# Side-chain edits in a minibinder against a DUF1573 domain-containing protein

A largely helical protein surface poses a mixed chemical problem: charged and nonpolar side chains lie a turn apart, and a binder must cover the nonpolar ones without stripping water from charges it cannot pair. Here that surface belongs to a DUF1573 domain-containing protein from Bacillota, and the sequence may be one domain of it.

Target sequence: MKDLLVDEFQHAVADCLIRHRSVLDVLSKFQEANARVHRAVAKAVTSCGCIRIHAQRPQIPAHSTLRDLKALMDDHIEGELCESCREVLEEELGTQLFYLVALCNLFDINTFDLFIKENRKLSTLGMYHIS

Starting 94-residue minibinder: GKVDKQRVKEVVQILADVFDKVSAENESGDDETKAKNIILPDVFFKLYTQLIALFAGTSVYTEEQVLEMKKQAESNPDLQNVVDLVMELMAMLN

A model of the two together, with the target as the first chain:
């Protein structure tokens, strides 16, 4: 059932793109959507103030475990998005999902298979997937 | 050093206005215009990230990395001006 919802979304995105989107259009829109997400976060922090971001680099004790590092990194955000900032960020993330799926359609990549492959990596690697 | 938070807010708004202009240009432009501007979203998101960091009293990018953003924005004088404003803010932090 969840795979059917993702497949339905992927088909809906394909139907939207029948109307004259080039590969260059989709690529540029995908990058633009990413920048819009960053703008939404920047405005929430600097213009609204509903969230604050801790800027100090964590002091990493010698012999820290991966679990210790994860706990230290999880304290970077204070506050919660207000309703207005949440709506903006959700809209921009939705647009980013749209163009991610549009890229999948351009290259005949099944979006659900992509989810399964990435989830398999997470199950194998556990907590080691830190960038 | 202490960064002027009100100035950071102003630069975020200036950056957002430039972003809207580039977005509109891409929406109405031909493939040559879109190809010319394809690198600019990368500059925009890095500048937003740096401005968030500066607002919080730190820096994510070095001066050399920010100068590279200016080079990447060579096609857009308004964006180059934003890069210069970000460098001024970085100087306040020191």
């Amino acid at each position: 059932m969840k795979d059917l919802l993702v497949d339905e979304f992927q088909h809906a995105v394909a139907d939207c793109l029948i109307r004259h989107r080039s590969v260059l259009d989709v690529l540029s829109k995908f990058q633009e959507a990413n920048a819009r997400v960053h703008r939404a976060v920047a405005k929430a922090v600097t213009s609204c103030g509903c969230i604050r971001i801790h800027a100090q680099r964590p002091q990493i004790p010698a012999h820290s475990t991966l679990r210790d590092l994860k706990a230290l990194m999880d304290d970077h955000i204070e506050g919660e998005l207000c309703e207005s900032c949440r709506e903006v960020l959700e809209e921009e993330l939705g647009t980013q999902l749209f163009y991610l799926v549009a890229l999948c359609n351009l290259f005949d990549i099944n979006t659900f298979d992509l989810f399964i492959k990435e989830n398999r990596k997470l199950s194998t690697l556990g907590m080691y997937h830190i960038s | 050093g202490k960064v002027d938070k009100q100035r950071v807010k102003e630069v975020v708004q200036i950056l957002a206005d430039v972003f809207d202009k580039v977005s509109a240009e891409n929406e109405s432009g031909d493939d040559e215009t879109k190809a010319k501007n394809i690198i600019l979203p990368d500059v925009f998101f890095k500048l937003y990230t740096q401005l968030i960091a500066l607002f919080a009293g730190t820096s994510v990018y070095t001066e050399e990395q920010v100068l590279e953003m200016k080079k990447q924005a060579e096609s857009n004088p308004d964006l180059q001006n934003v890069v210069d404003l970000v460098m001024e803010l970085m100087a306040m932090l020191n």

All structures and binding effects described here come from computation, not measurement. Each design is made from the best design so far, and its edits are carried forward only if predicted binding improves.

## 1. Phe44Met/Phe55His

Both phenylalanines sit in binder helix 2, with unknown contacts because the starting binder cannot be placed reliably on the target. The variant is predicted to outperform the start, and both edits are kept. His55 rests against target Val45 and Thr46, while Met44 finds no consistent partner. This suggests a direct role for His55, but neither edit is tested alone.

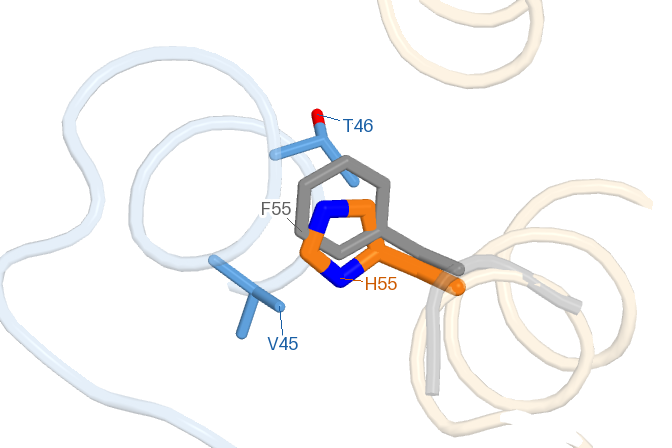
Phe55His beside target Val45 and Thr46, with the old side chain gray, the new one orange and target residues blue. In every panel, a dashed line is a polar contact in that particular model; only those that persist from model to model count as bonds in the text.

## 2. Pro41Phe

Binder Pro41, in helix 2, lies against target Gln31. With phenylalanine, predicted binding is far tighter than in the best design so far, and the edit is kept. The ring covers target Gln31 and Glu32. Binder Asn26 gains a hydrogen bond to target Ser28, and binder Asp31 and Lys34 reach target Leu24, although the backbone of binder Ala16 loses its bond to target Arg39. Replacing proline may both relax the helix and add packing surface.

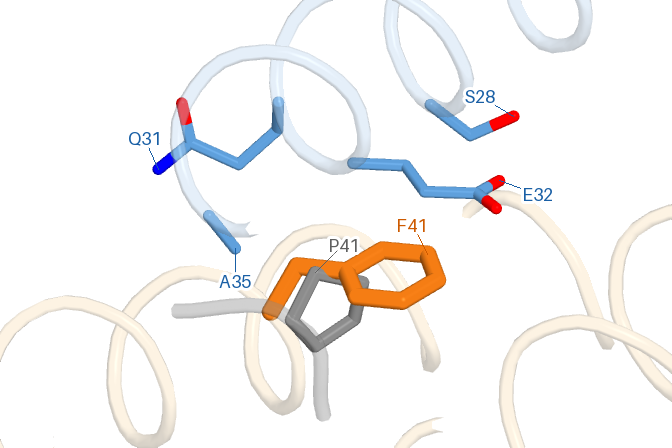
Pro41Phe with target Ser28, Gln31, Glu32 and Ala35.

## 3. Thr58Val

Thr58, in a binder loop, hydrogen-bonds to target Arg57. Modelled binding by the valine variant resembles that of the best design so far. Val58, lacking a hydroxyl, touches target Ala55 instead, and binder Thr49 loses its bond to target His38. Nonpolar contact may offset the polar losses.

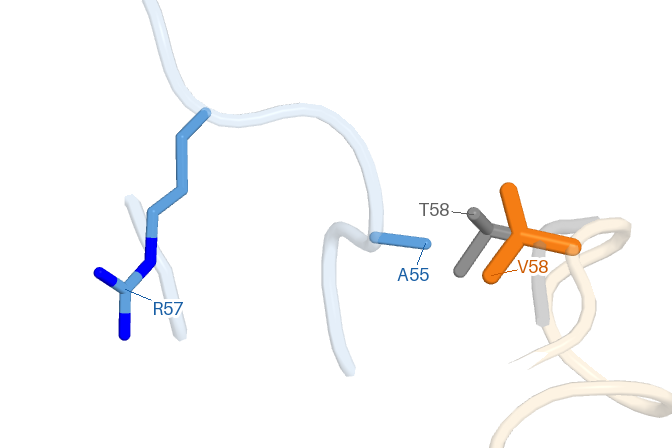
Thr58Val with target Ala55 and Arg57.

## 4. Ala16Tyr

Ala16, in binder helix 1, only grazes target Arg39 and Lys43. Tyrosine is predicted to be a neutral change. Its ring lies against both residues, but contact with such flexible, charged side chains may be worth little.

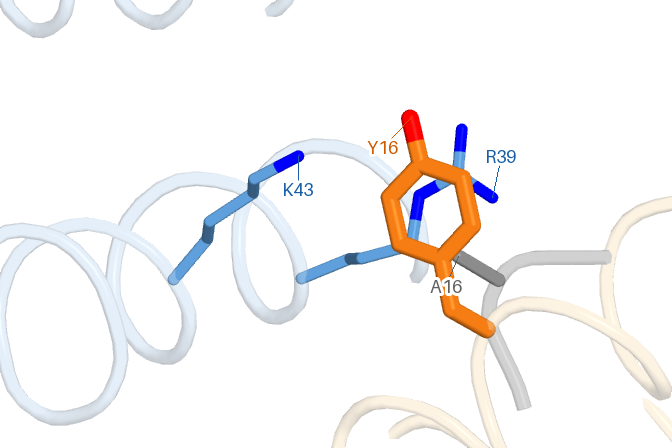
Ala16Tyr with target Arg39 and Lys43.

## 5. Asp20Ala

Binder Asp20, in helix 1, forms a salt bridge with target Arg39. With alanine, computed binding weakens relative to the best design so far. Ala20 makes no lasting contact, and the lost charge pair is the likely cost, despite new packing between binder Phe45 and target Asn34.

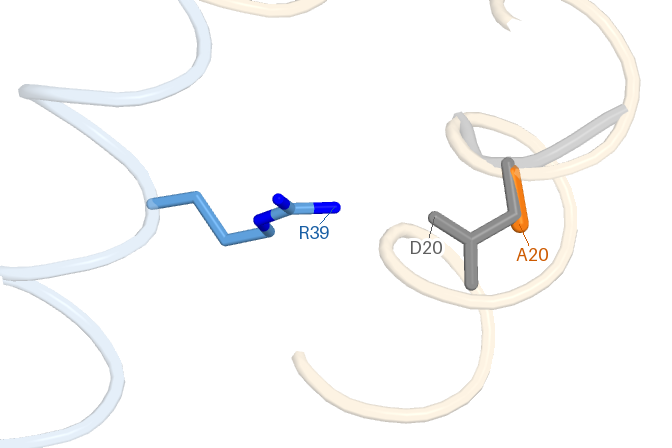
Asp20Ala with target Arg39.

## 6. Ser23Tyr

Ser23, in binder helix 1, hydrogen-bonds to target Glu32. Tyrosine brings a large decline in predicted affinity. Packing against Glu32 replaces the bond, binder Glu27 comes close to that same negative charge, and binder Val12 leaves target Thr46. The bulky ring probably shifts a helix that serine allows to sit close.

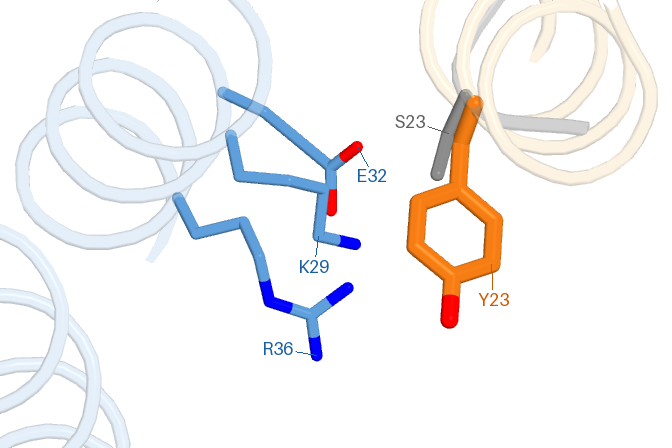
Ser23Tyr with target Lys29, Glu32 and Arg36.

## 7. Lys9His

Binder Lys9, early in helix 1, lies across target Thr46 and Ser47. The histidine variant is expected to match the best design so far. His9 touches and hydrogen-bonds to Ser47 but no longer reaches Thr46, apparently an even trade.

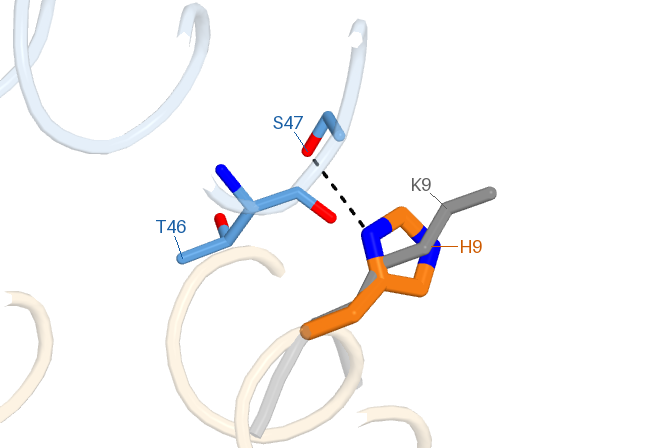
Lys9His with target Thr46 and Ser47.

## 8. Phe19Gln/Asp31Pro

Phe19, in binder helix 1, contacts target Glu32, Ala35, Arg36 and Arg39. Asp31, in binder helix 2, hydrogen-bonds to target Ser22 and touches Leu24. Predicted binding is about the same as for the best design so far. Gln19 retains target Ala35 and Arg39, and Pro31 only brushes Leu24. Binder Lys34 and Asp42 lose contacts, while Phe45 gains one and Ala16 regains its backbone bond. The two edits may offset each other.

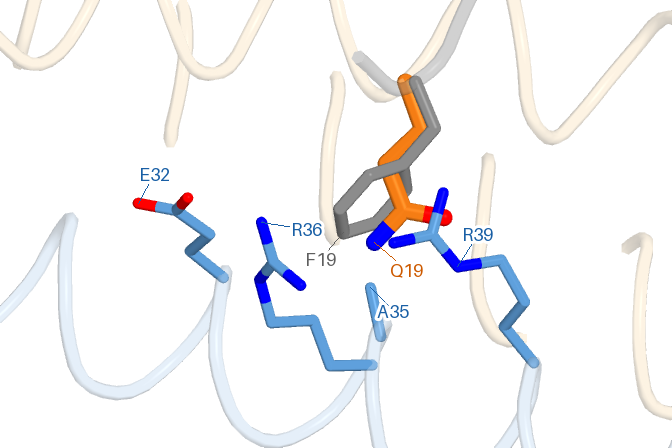
Phe19Gln with target Glu32, Ala35, Arg36 and Arg39.

## 9. Asp20Phe/Phe41Leu

Binder Asp20 pairs with target Arg39, and binder Phe41 covers target Gln31 and Glu32. The double variant is predicted to be a far worse binder. Phe20 has no stable partner, Leu41 touches the same residues as the ring did, and binder Lys34 leaves target Leu24. The missing salt bridge probably contributes, as in design 5, but leucine's share cannot be separated.

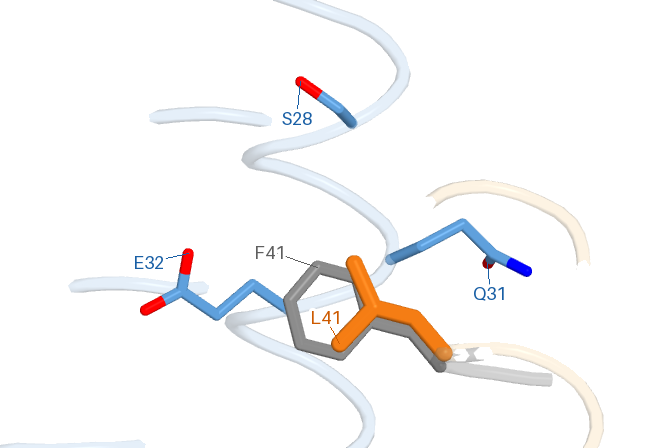
Phe41Leu with target Ser28, Gln31 and Glu32.

## 10. Asp31Gly/Ile52Trp

In binder helix 2, Asp31 engages target Ser22 and Leu24, and Ile52 sits on target Val41 and Ala42. Computed binding weakens greatly. Gly31 scarcely reaches Leu24, Trp52 exchanges target Val41 for Ile53, and binder Lys9 loses target Thr46. Tryptophan may be too large for this nonpolar patch, glycine may loosen the helix, or both.

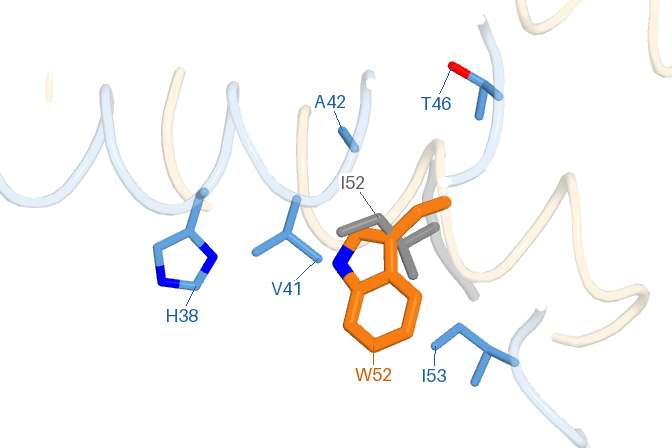
Ile52Trp with target His38, Val41, Ala42, Thr46 and Ile53.

## 11. Asp31Thr/Tyr48Glu

Binder Asp31 bonds to target Ser22, while Tyr48, also in helix 2, spans target His38, Arg39 and Ala42. Predicted affinity declines from the best design so far. Thr31 touches only target Leu24. Glu48 keeps His38 and Arg39 and bonds to the latter's backbone, but gives up Ala42. Losing either the aromatic surface or the Ser22 bond could be responsible.

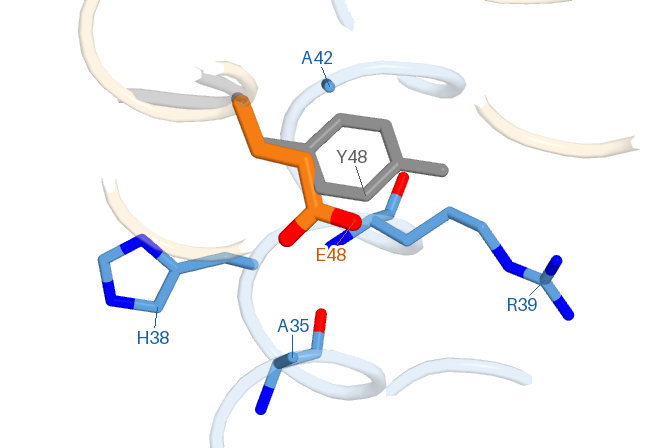
Tyr48Glu with target Ala35, His38, Arg39 and Ala42.

## 12. Phe41Asn/Asp42Ile

Binder Phe41 lies over target Gln31 and Glu32, and its helix 2 neighbor Asp42 hydrogen-bonds to Gln31. This variant is predicted to underperform the best design so far. Both new residues touch the same partners, but asparagine offers less surface and the isoleucine side chain cannot hydrogen-bond. Either change could explain the loss.

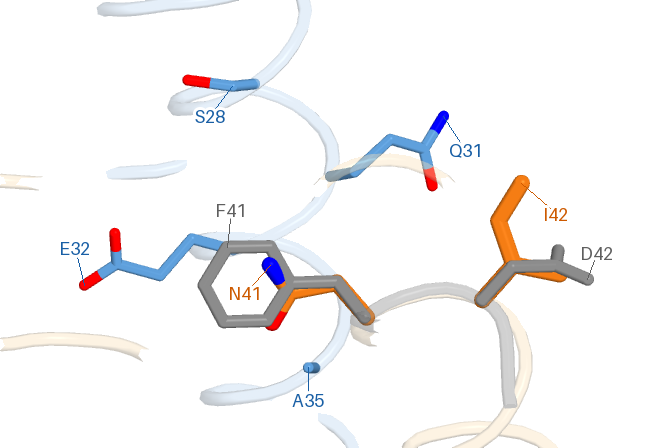
Phe41Asn/Asp42Ile with target Ser28, Gln31, Glu32 and Ala35.

## 13. Val12Leu

Val12, in binder helix 1, rests on target Thr46. With leucine, binding is expected to be looser. Leu12 additionally reaches target Ala42 and Lys43, but binder Lys9 loses target Thr46 and binder Tyr48 loses target Ala42. The longer side chain seems to displace its own neighbors.

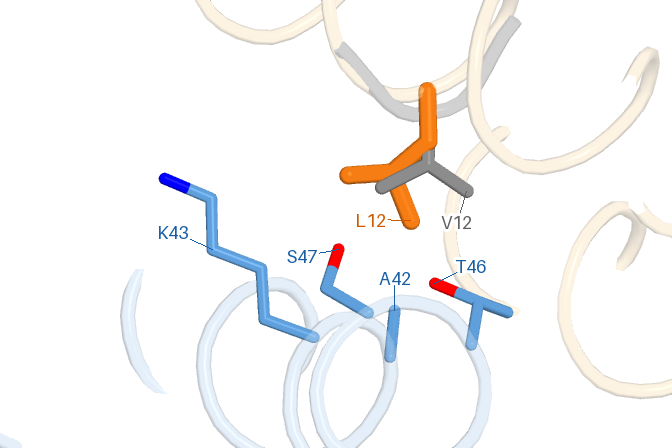
Val12Leu with target Ala42, Lys43, Thr46 and Ser47.

## 14. Phe19Tyr

Binder Phe19 lies among target Glu32, Ala35, Arg36 and Arg39. Modelled binding by the tyrosine variant trails that of the best design so far. Tyr19 keeps these partners and adds a hydrogen bond to the Glu32 backbone, so the contacts do not explain the decline.

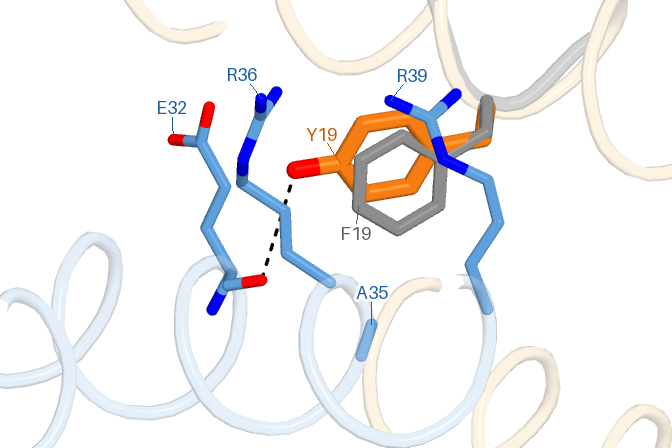
Phe19Tyr with target Glu32, Ala35, Arg36 and Arg39.

## 15. Phe19Thr

Threonine replaces the same binder ring, which spans the target helix from Glu32 to Arg39. The variant is predicted to be a better binder, and the edit is kept. Thr19 touches only Arg39, but binder Ser23 and Asn26 gain contacts with target Glu32, and the Ala16 backbone bond returns. Binder Thr49 loses its bond to target His38. A smaller side chain may let helix 1 settle against this charged stretch, consistent with tyrosine faring worse and the glutamine-containing design falling between.

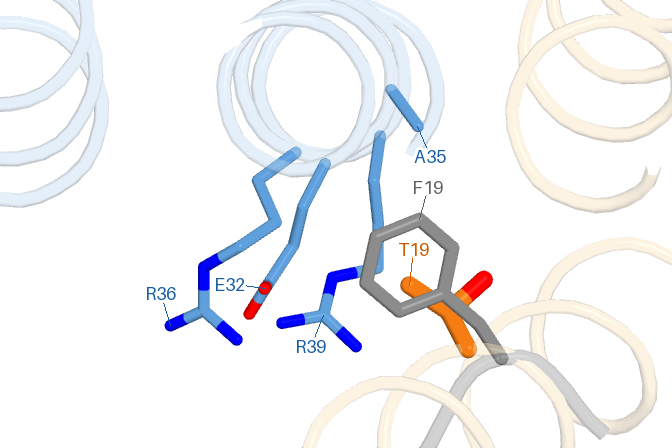
Phe19Thr with target Glu32, Ala35, Arg36 and Arg39.

## 16. Ile38Val/Ile52Gln

In binder helix 2, Ile38 contacts target Leu27 and Ser28, and Ile52 contacts target Val41 and Ala42. Computed binding is much weaker than for the best design so far. Val38 no longer reaches Leu27, Gln52 sets a polar amide against the same nonpolar pair, and binder Lys34 leaves target Leu24. Poorer hydrophobic packing at either site is a plausible cause.

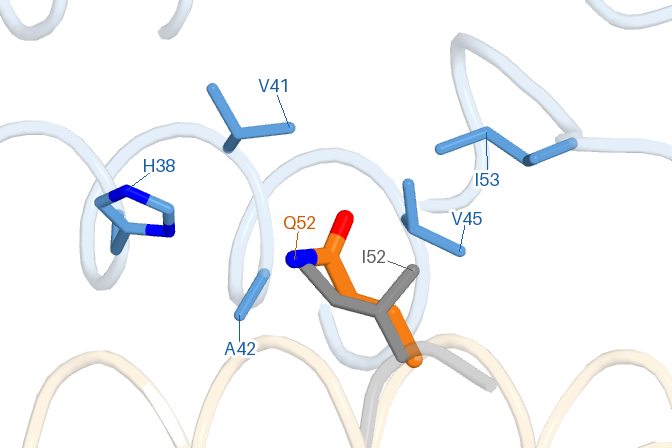
Ile52Gln with target His38, Val41, Ala42, Val45 and Ile53.

## 17. Ala16Gln

Binder Ala16 now touches target Arg39 and bonds to it through the backbone. Glutamine lowers predicted affinity. Gln16 contacts Arg39 and hydrogen-bonds to target Lys43, but the backbone bond disappears, as does the packing of binder Ser23 against target Glu32. A bond between flexible side chains may be a poor substitute.

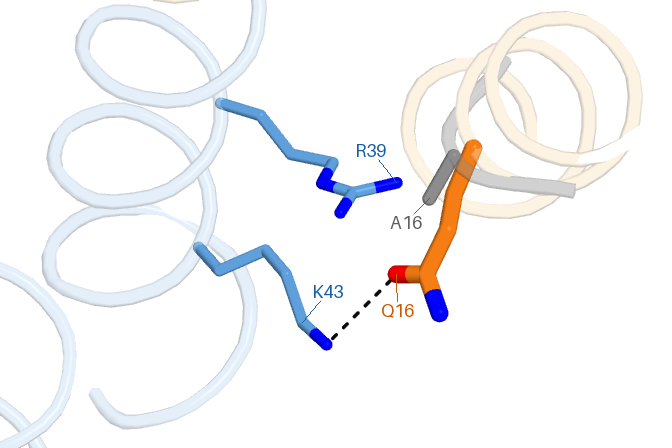
Ala16Gln with target Arg39 and Lys43.

## 18. His55Tyr

His55, late in binder helix 2, rests against target Val45 and Thr46. The tyrosine variant is predicted to match the best design so far. Tyr55 keeps both partners, although binder Lys34 loses target Leu24. Either ring appears to cover this patch adequately.

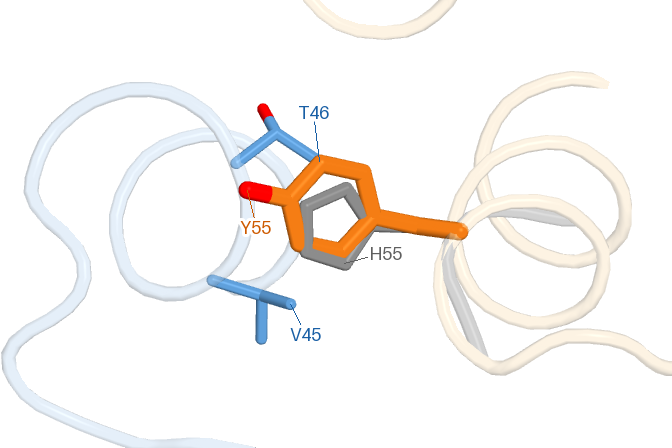
His55Tyr with target Val45 and Thr46.

## 19. Ala16Met

Methionine replaces binder Ala16, which meets target Arg39 through packing and a backbone bond. Predicted binding is essentially unchanged from the best design so far. Met16 preserves both interactions, while binder Ser23 trades packing against target Glu32 for a bond to target Arg36. Keeping the backbone bond may be why methionine is tolerated where glutamine is not.

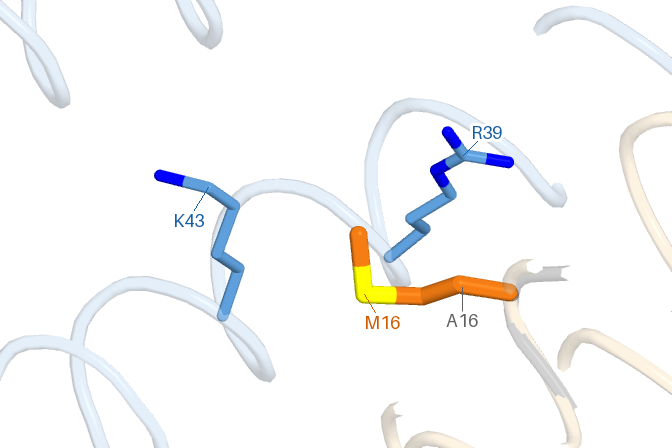
Ala16Met with target Arg39 and Lys43.

## What the target wants from a binder

The best design overall is design 15, carrying Phe19Thr/Pro41Phe/Phe44Met/Phe55His. It is predicted to bind far better than the start, with a confidently modelled interface.

Its sequence is: GKVDKQRVKEVVQILADVTDKVSAENESGDDETKAKNIILFDVMFKLYTQLIALHAGTSVYTEEQVLEMKKQAESNPDLQNVVDLVMELMAMLN

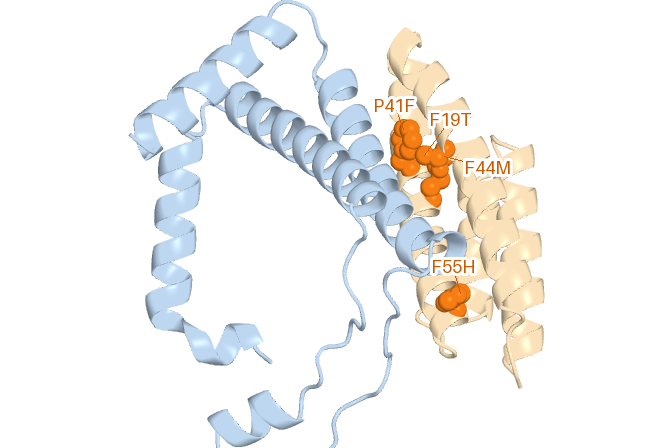
The final complex, with the target pale blue, the binder pale orange and side chains that differ from the start as orange spheres.

Along binder helix 2, the predictions favor aromatic and nonpolar packing. The clearest case is Phe41 over target Gln31 and Glu32. Binder Ile38 on target Leu27, Tyr48 across target His38, Arg39 and Ala42, and Ile52 on target Val41 and Ala42 also appear worth keeping, though that evidence comes from paired edits. Position 55 accepts histidine or tyrosine.

Along binder helix 1, the predictions favor compact side chains, polar where they face charges: valine at 12, threonine at 19, aspartate at 20 to pair with target Arg36 and Arg39, and serine at 23 to bond with target Glu32. Alanine suffices at 16. They disfavor losing the Asp20 salt bridge, placing proline at 41, and adding bulk at 12, 19 or 23, even when the larger residue touches more of the target.